# Reading a nanobody interface, one side chain at a time

The surface this nanobody covers lies near the N-terminus of its target, a cytoplasmic protein. It takes in a short stretch of helix, neighbouring strands and two loops, mixing small nonpolar patches with charged side chains.

Target sequence: MSHDDPAVTNPGLYRVMFENERVRVLEYRDEPGDRTRPHRHPDSVMVTLSAFRRRVSSGGHSVELALGAGEARWLGAQEHTGENIGDTATHGIFIELKEPGPASAGDGPAPLGPAPARP

Starting nanobody: QVQLQESGGGLVQAGGSLRLSCAASERSISDYVAGWYRQAPGKEREFVATINDDGSTYYADSVKGRFTISRDNAKNTVYLQMNSLKPEDTAVYYCAAFRIGGGTFYDYWGQGTQVTVSS

Predicted structure:
Amino acid sequence: MSHDDPAVTNPGLYRVMFENERVRVLEYRDEPGDRTRPHRHPDSVMVTLSAFRRRVSSGGHSVELALGAGEARWLGAQEHTGENIGDTATHGIFIELKEPGPASAGDGPAPLGPAPARP
Amino acid sequence: QVQLQESGGGLVQAGGSLRLSCAASERSISDYVAGWYRQAPGKEREFVATINDDGSTYYADSVKGRFTISRDNAKNTVYLQMNSLKPEDTAVYYCAAFRIGGGTFYDYWGQGTQVTVSS
Repeated sequence: MSHDDPAVTNPGLYRVMFENERVRVLEYRDEPGDRTRPHRHPDSVMVTLSAFRRRVSSGGHSVELALGAGEARWLGAQEHTGENIGDTATHGIFIELKEPGPASAGDGPAPLGPAPARP
Repeated sequence: QVQLQESGGGLVQAGGSLRLSCAASERSISDYVAGWYRQAPGKEREFVATINDDGSTYYADSVKGRFTISRDNAKNTVYLQMNSLKPEDTAVYYCAAFRIGGGTFYDYWGQGTQVTVSS
């Protein structure tokens, strides 16, 4: 059972847009002050549809991020909660990959939150 | 605040059909995400299906093509049509409704209805 699946643990915040044998695409939408329950993402591409500020937390650690609309970021597989700490909606797309990563399998846990944009 | 009551469970032969109903009271759930979950003896509760407020649906892989979730907002009721039933579908089925308000995630659960599929 997928008791850490975002679409199962946070119904209404994560909504499935489509799914095939290679990817699942989730839409995420919330409002200022909303918090998720804990959930686990697989390796994903996150695309922002709005500008927002968030706190992403796991295991007593947190990071804060502010992103503009129209950004694409890698989100390494991780378990976390998220909180909208800004004054705008969080609206975004997660393209979840079903195939395990080939070259990075064993590098240990991904850093919390989405990776920075390329230098 | 929202009370949910399931009905329609029972004993059915493999290959048969049942329709579960979930009547909500105290408050309309038309703006809520509704869902069905099930728990077999000795197992964790597992996701079956959800239906969003806009009518879009999501299903567990194990029930896709056999089960259909629907809602009738005028009757404040959620349904699960279960076709081509298998012995492994035997479980207590729980109706659930979910809403987010003011940063708080609310979930409401029914008492469950037993479905038993004999071989």

Numbering is sequential along each chain and follows no antibody scheme. All structures and effects described here are model predictions, untested by experiment.

At the target's helix and strands, the binder's framework sets Phe47 against Val8 and pairs Lys64 with Glu19. In the binder's CDR2 loop, Asn52, Asp53 and Asp54 gather around target Arg15, while Tyr58 spans helix and strands. At the target's loops, binder Val33 of CDR1 meets Pro11, and CDR3 covers Asn10, Pro11, Leu13 and Arg37.

## 1. Asn52→Glu

What should we expect from Asn52→Glu in the binder's CDR2? It is predicted to impair binding severely. Asn52 rests against target Arg15, so a negative charge might look attractive, yet the variant has no reliable placement on the target. Two binder aspartates already pair with that arginine, and a third, longer acid may crowd and repel them. Asn52 stays.

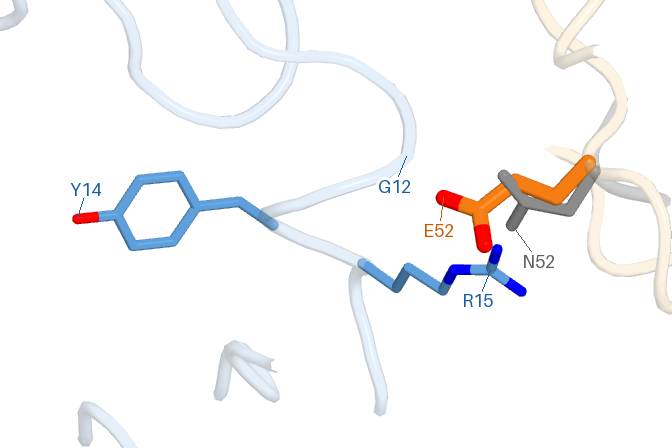
Asn52→Glu is laid onto the earlier pose, with the old side chain gray, the new one orange, and target Gly12, Tyr14 and Arg15 blue. Only one of the repeated predictions is pictured each time, with dashes for its possible hydrogen bonds; the text goes by what most predictions agree on, which may be fewer bonds.

## 2. Asp107→Gln

How does the binder respond to Asp107→Gln in CDR3? Predicted binding is greatly impaired. The aspartate forms a salt bridge with target Arg37, which neutral glutamine cannot reproduce. Lost charge or added length could be responsible, but the variant's pose is too uncertain to tell.

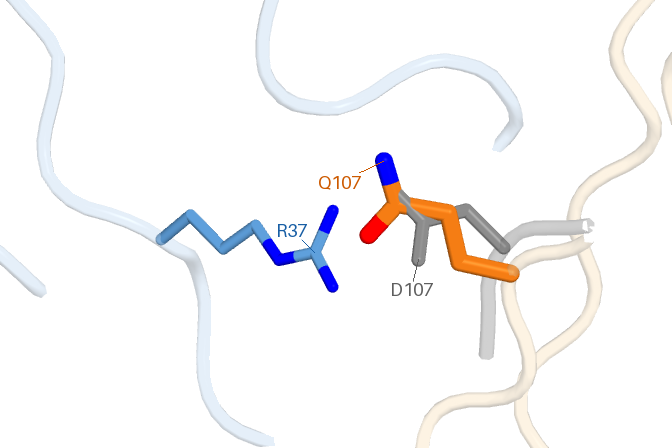
Asp107→Gln is overlaid on the earlier pose beside target Arg37.

## 3. Phe105→Leu

What happens with Phe105→Leu, also in CDR3? This substitution is predicted to impair binding. The ring lies against target Asn10, Pro11 and Arg37, and with leucine no dependable complex emerges. Leucine is hydrophobic too, so the missing ingredient may be a flat aromatic face, which suits both proline and arginine.

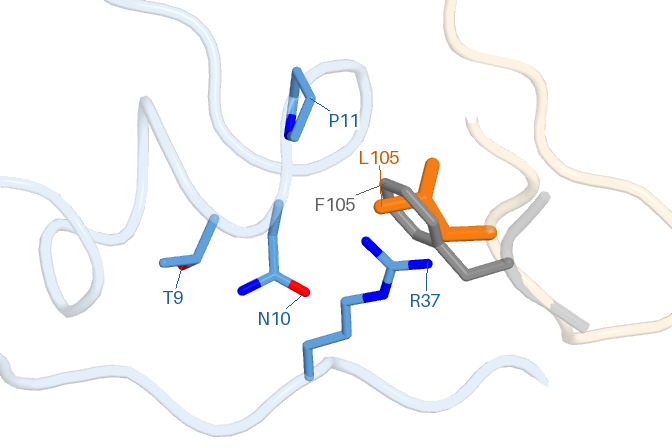
Phe105→Leu appears with target Thr9, Asn10, Pro11 and Arg37.

## 4. Phe98→His

Where does Phe98→His in CDR3 take us? It is predicted to improve binding greatly, and this variant becomes the best design so far. Both rings sit against target Pro11, but binder Phe105 now also reaches target Leu13. Perhaps the smaller, more polar ring preserves the proline contact while letting CDR3 settle more closely. His98 is carried forward.

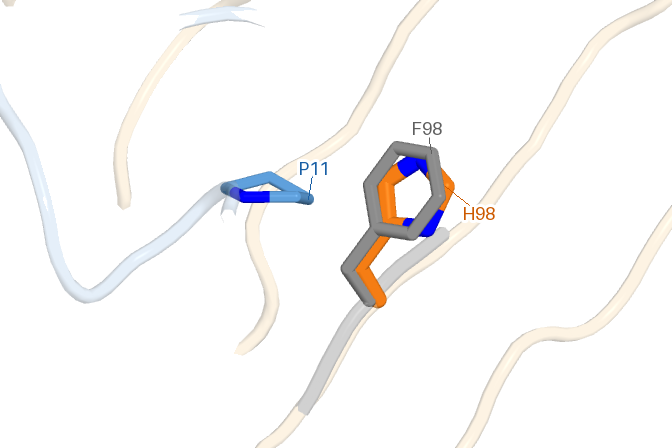
Phe98→His is shown next to target Pro11.

## 5. Ile100→Ser

With His98 in place, what does Ile100→Ser do in CDR3? Binding is predicted to be impaired. Isoleucine leans on target Leu13, whereas serine only grazes Leu13 and Asp34. A short polar side chain probably leaves too much of that nonpolar patch uncovered.

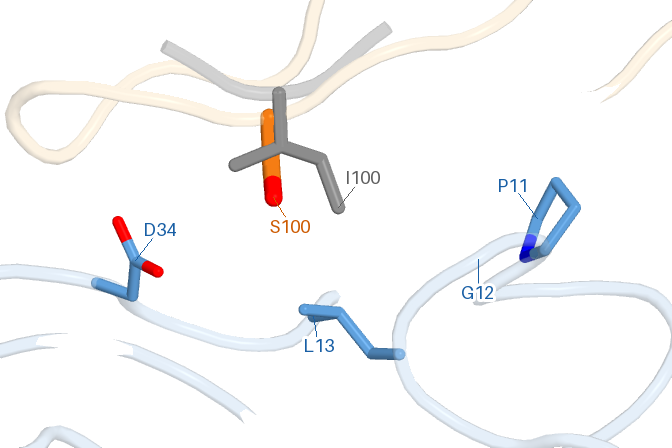
Ile100→Ser is seen among target Pro11, Gly12, Leu13 and Asp34.

## 6. Phe105→Val

How would you judge the binder substitution Phe105→Val? The prediction is a large impairment of binding. In the best design so far, the ring contacts target Asn10, Leu13, Thr36 and Arg37, bridging both loops. The valine variant finds no convincing pose, plausibly because its short, branched side chain cannot cover that span.

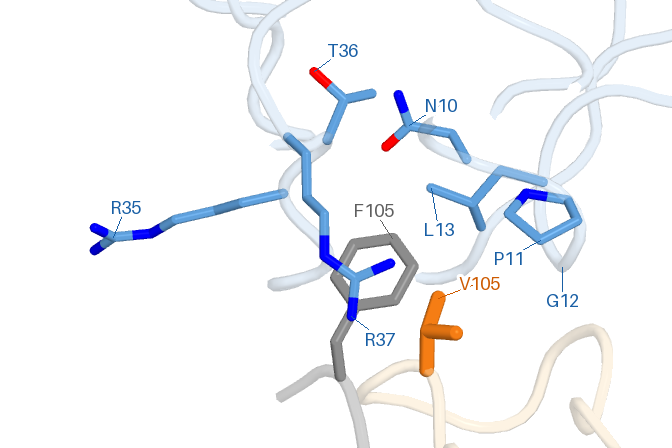
Phe105→Val is drawn with target residues including Asn10, Leu13, Thr36 and Arg37.

## 7. Tyr58→Met

Back in CDR2, what follows from Tyr58→Met? Predicted binding is essentially unchanged, and Tyr58 is retained. Tyrosine touches target Ala7 and Val16 and hydrogen-bonds to Glu19 and Arg24. Methionine gives up those bonds, keeps both nonpolar contacts and adds target Val8. The extra packing may offset the polar losses.

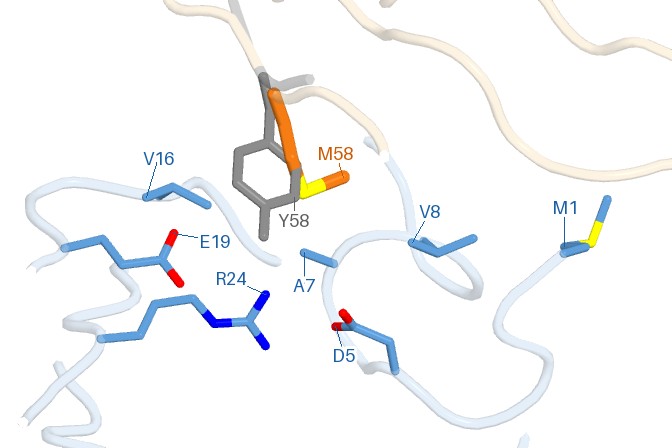
Tyr58→Met is shown with target residues including Ala7, Val8, Val16, Glu19 and Arg24.

## 8. Ile100→Trp

What about Ile100→Trp in the binder's CDR3? It is predicted to impair binding. Tryptophan keeps isoleucine's contact with target Leu13, adds Asn10, Thr36 and Arg37, and hydrogen-bonds to the backbone of Pro11.

Now look at its neighbours. Binder Phe105 loses target Asn10 and Leu13, and binder Asp107 loses its salt bridge to Arg37. The bulky ring seems to win its contacts at the expense of more useful ones.

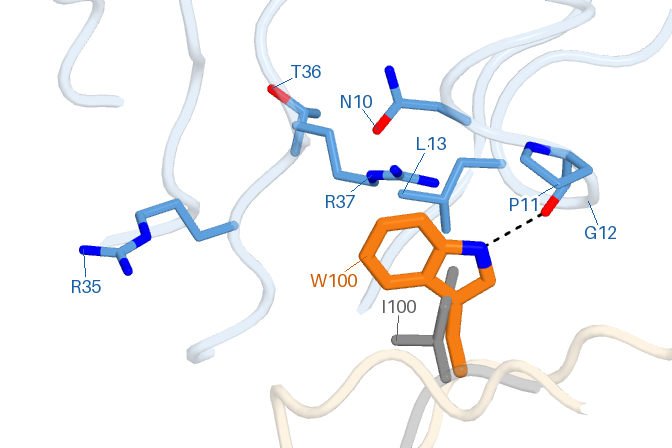
Ile100→Trp appears amid target residues including Asn10, Pro11, Leu13, Thr36 and Arg37.

## 9. Asp54→Phe

Which way does Asp54→Phe in CDR2 move the design? It sharply impairs predicted binding. A salt bridge to target Arg15 gives way to packing against Arg15 and Met17, and the binder shifts. Its Ile100 trades target Leu13 for Arg15, its Tyr58 leaves Ala7, and its Lys64 separates from Glu19. The new packing apparently cannot repay losses across the interface.

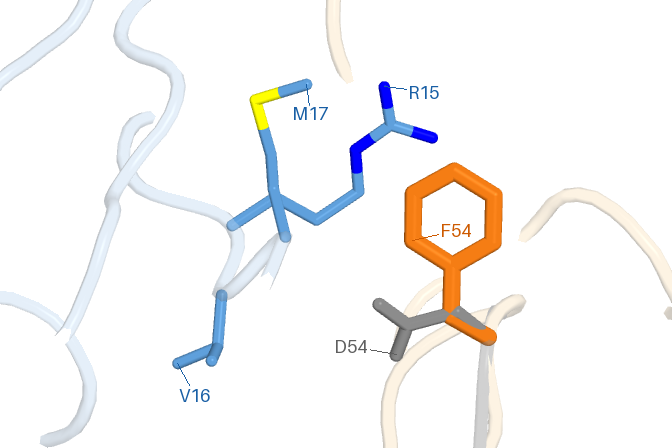
Asp54→Phe is shown near target Arg15, Val16 and Met17, with the old binder laid onto the new pose.

## 10. Phe105→Thr

What does Phe105→Thr bring to CDR3? Binding is predicted to be strongly impaired. Where phenylalanine joins target Asn10 and Leu13 to Thr36 and Arg37, threonine yields no trustworthy arrangement. It is shaped much like valine, and its hydroxyl seems no replacement for the ring.

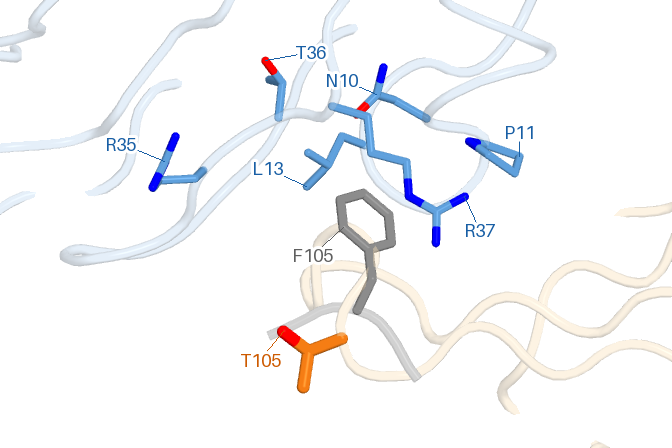
Phe105→Thr is pictured with target Asn10, Pro11, Leu13, Arg35, Thr36 and Arg37.

## 11. Asp107→Glu

And Asp107→Glu in the same binder loop? This is predicted to impair binding heavily. Glutamate keeps the charge that aspartate offers target Arg37, yet the complex cannot be placed with confidence. Glutamine and glutamate are both one carbon longer than aspartate, which suggests that this site needs a particular reach and that charge alone is insufficient.

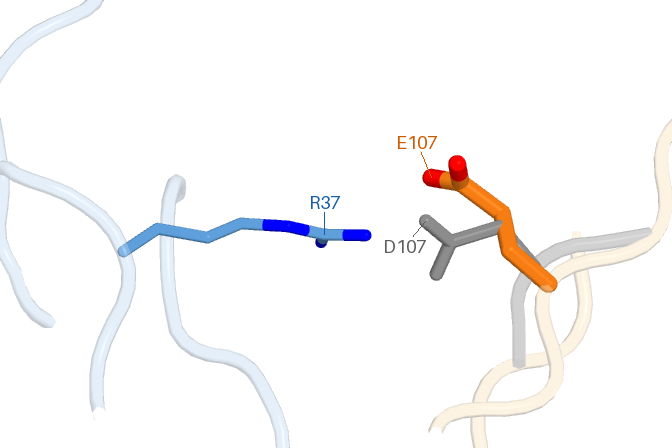
Asp107→Glu is superimposed on the earlier pose next to target Arg37.

## 12. His98→Trp

How does His98→Trp fare in CDR3? It is expected to impair binding greatly. Histidine rests on target Pro11, while the tryptophan variant has no well-defined pose. Since histidine also outperforms phenylalanine, limited room for a larger ring is a reasonable inference.

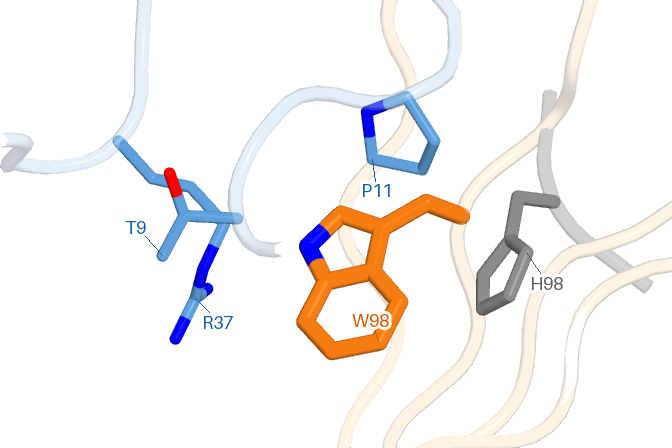
His98→Trp is displayed with target Thr9, Pro11 and Arg37.

## 13. Phe105→Tyr

What is your guess for the binder's Phe105→Tyr? Modelled binding stays about level, so Phe105 remains. Tyrosine keeps target Asn10, Leu13 and Arg37, contacts Pro11 in place of Thr36, and hydrogen-bonds to the backbones of Asn10 and Pro11. Binder Gly103 also gains a backbone-to-backbone hydrogen bond with target Arg35. The ring appears to be what counts, and the added bonds may only repay the cost of taking polar groups out of water.

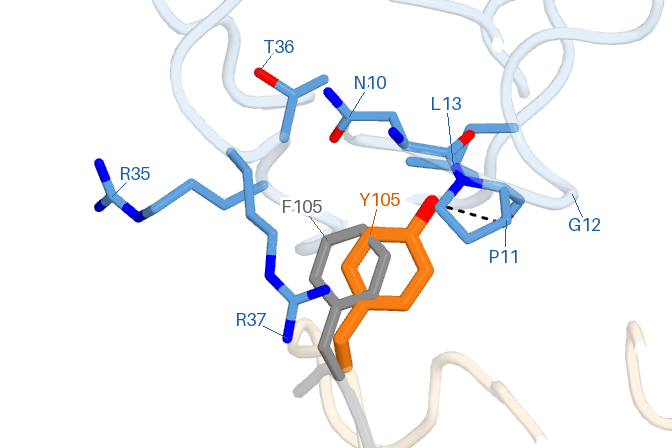
Phe105→Tyr is shown with target residues including Asn10, Pro11, Leu13, Arg35 and Arg37.

## 14. Ile100→Met

What comes of Ile100→Met in CDR3? The substitution is predicted to improve binding, and Met100 joins His98 in the best design so far. Methionine preserves isoleucine's contact with target Leu13 and extends to Asp34. Its slim, flexible chain may supply the reach that serine lacks without the disruption that tryptophan brings.

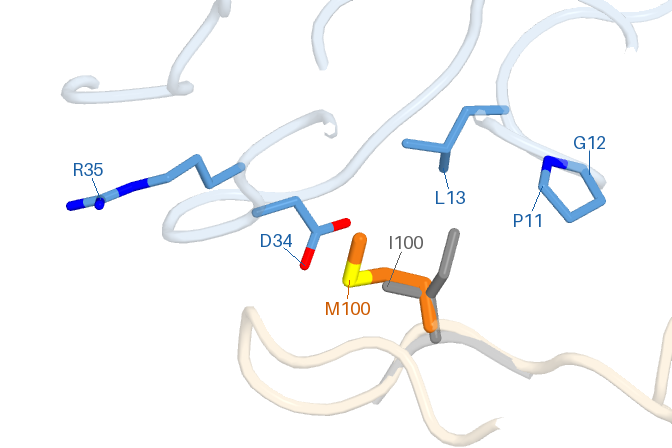
Ile100→Met is drawn among target Pro11, Gly12, Leu13, Asp34 and Arg35.

## 15. His98→Leu

On this new background, what does His98→Leu do to the binder? A large impairment of binding is predicted. Histidine lies against target Pro11, but leucine gives no credible pose to inspect. Taken with phenylalanine and tryptophan, this suggests that a compact, flat, polar ring matters more here than hydrophobicity.

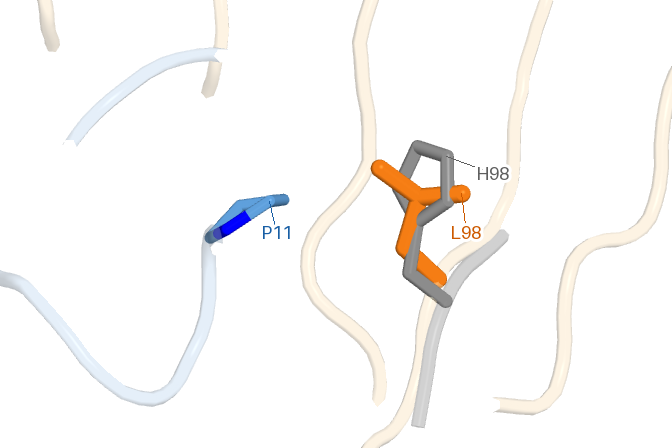
His98→Leu appears beside target Pro11.

## 16. Gly102→Asn

How does CDR3 take Gly102→Asn? Predicted binding hardly moves, and the glycine is kept. Gly102 only brushes target Asp34, and asparagine makes no lasting contact with the target. There seems to be little at this position to gain or lose.

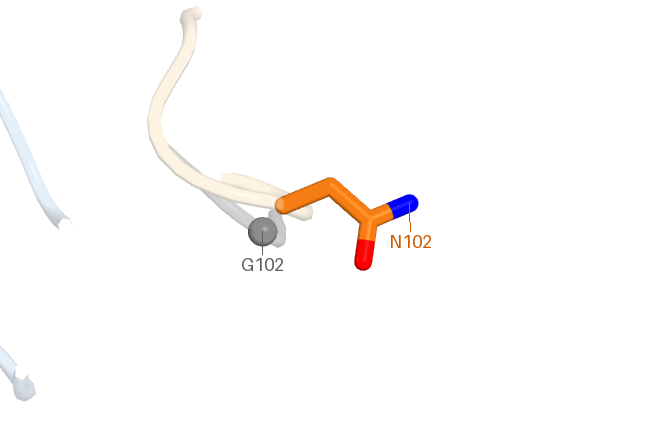
Gly102→Asn is shown with no target residue near enough to draw.

## 17. Phe105→Ile

What would you expect of Phe105→Ile in the binder? It is predicted to impair binding severely. The ring now touches target Asn10, Pro11, Leu13 and Arg37, whereas isoleucine leaves the binder's placement unresolved. Like valine and threonine, it branches close to the backbone, probably a poor shape for a site that suits a flat ring.

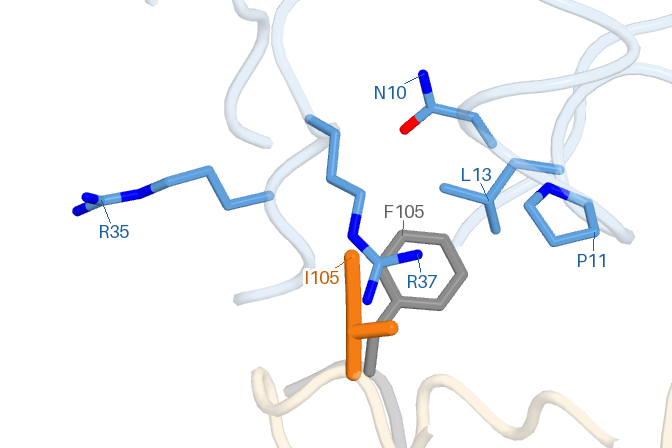
Phe105→Ile is laid onto the earlier pose with target Asn10, Pro11, Leu13, Arg35 and Arg37.

## 18. Gly103→Asn

What happens with Gly103→Asn in CDR3? Computed binding is greatly impaired, so Gly103 stays. The glycine's backbone hydrogen-bonds to target Asp34, while asparagine merely skims target Gly33 and Asp34. Glycine can adopt backbone angles that are costly for other residues, and adding a side chain may disturb the turn that presents this bond.

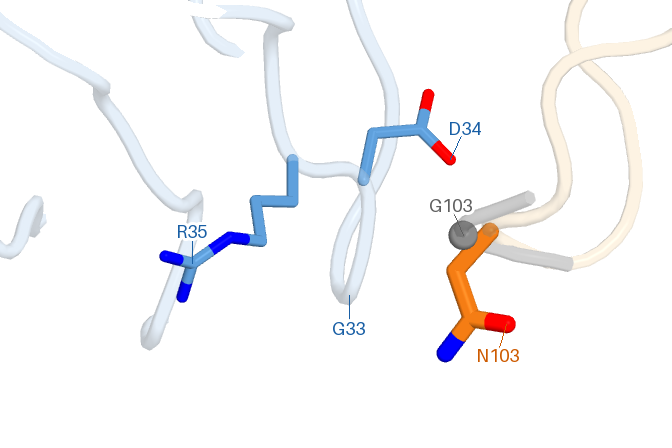
Gly103→Asn is pictured with target Gly33, Asp34 and Arg35.

## What this target wants from a binder

The best design overall carries Phe98→His and Ile100→Met, and is predicted to bind far better than the starting nanobody, with a confidently modelled interface.

Final sequence: QVQLQESGGGLVQAGGSLRLSCAASERSISDYVAGWYRQAPGKEREFVATINDDGSTYYADSVKGRFTISRDNAKNTVYLQMNSLKPEDTAVYYCAAHRMGGGTFYDYWGQGTQVTVSS

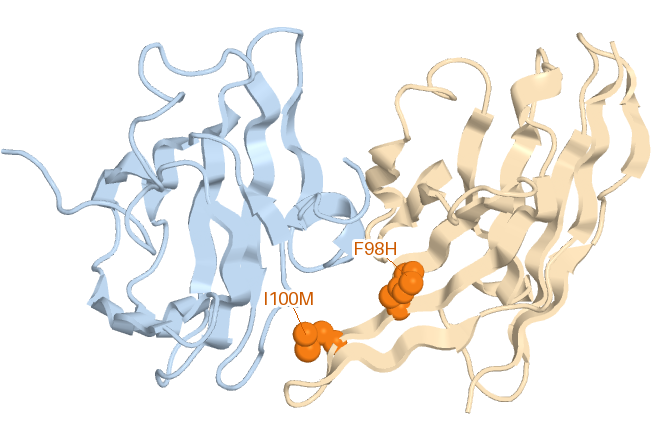
The whole final complex shows the target in pale blue, the binder in pale orange, and the changed side chains, His98 and Met100, as orange spheres.

Over the target's loops, the predictions favor closely fitted shapes in CDR3. Binder position 98 does best with histidine against target Pro11, and position 100 with flexible methionine reaching Leu13 and Asp34. Position 105 calls for an aromatic ring, phenylalanine or tyrosine, between the two loops, and position 103 for glycine, whose backbone bonds to Asp34.

At the target's arginines, the predictions favor keeping the binder's short side chains: Asp107 at Arg37, and Asp54 with neutral Asn52 at Arg15. Binder Val33, Phe47, Asp53 and Lys64 also make contacts, though no variant probes them. Binder position 58 accepts methionine and position 102 asparagine, with no clear gain.

The same predictions argue against nonaromatic replacements at binder position 105, tryptophan or leucine at 98, serine or tryptophan at 100, and asparagine at 103. They also disfavor lengthening Asp107, adding an acid at 52 or exchanging Asp54 for a hydrophobic ring. Extra contacts appear to help here only when the existing ones survive.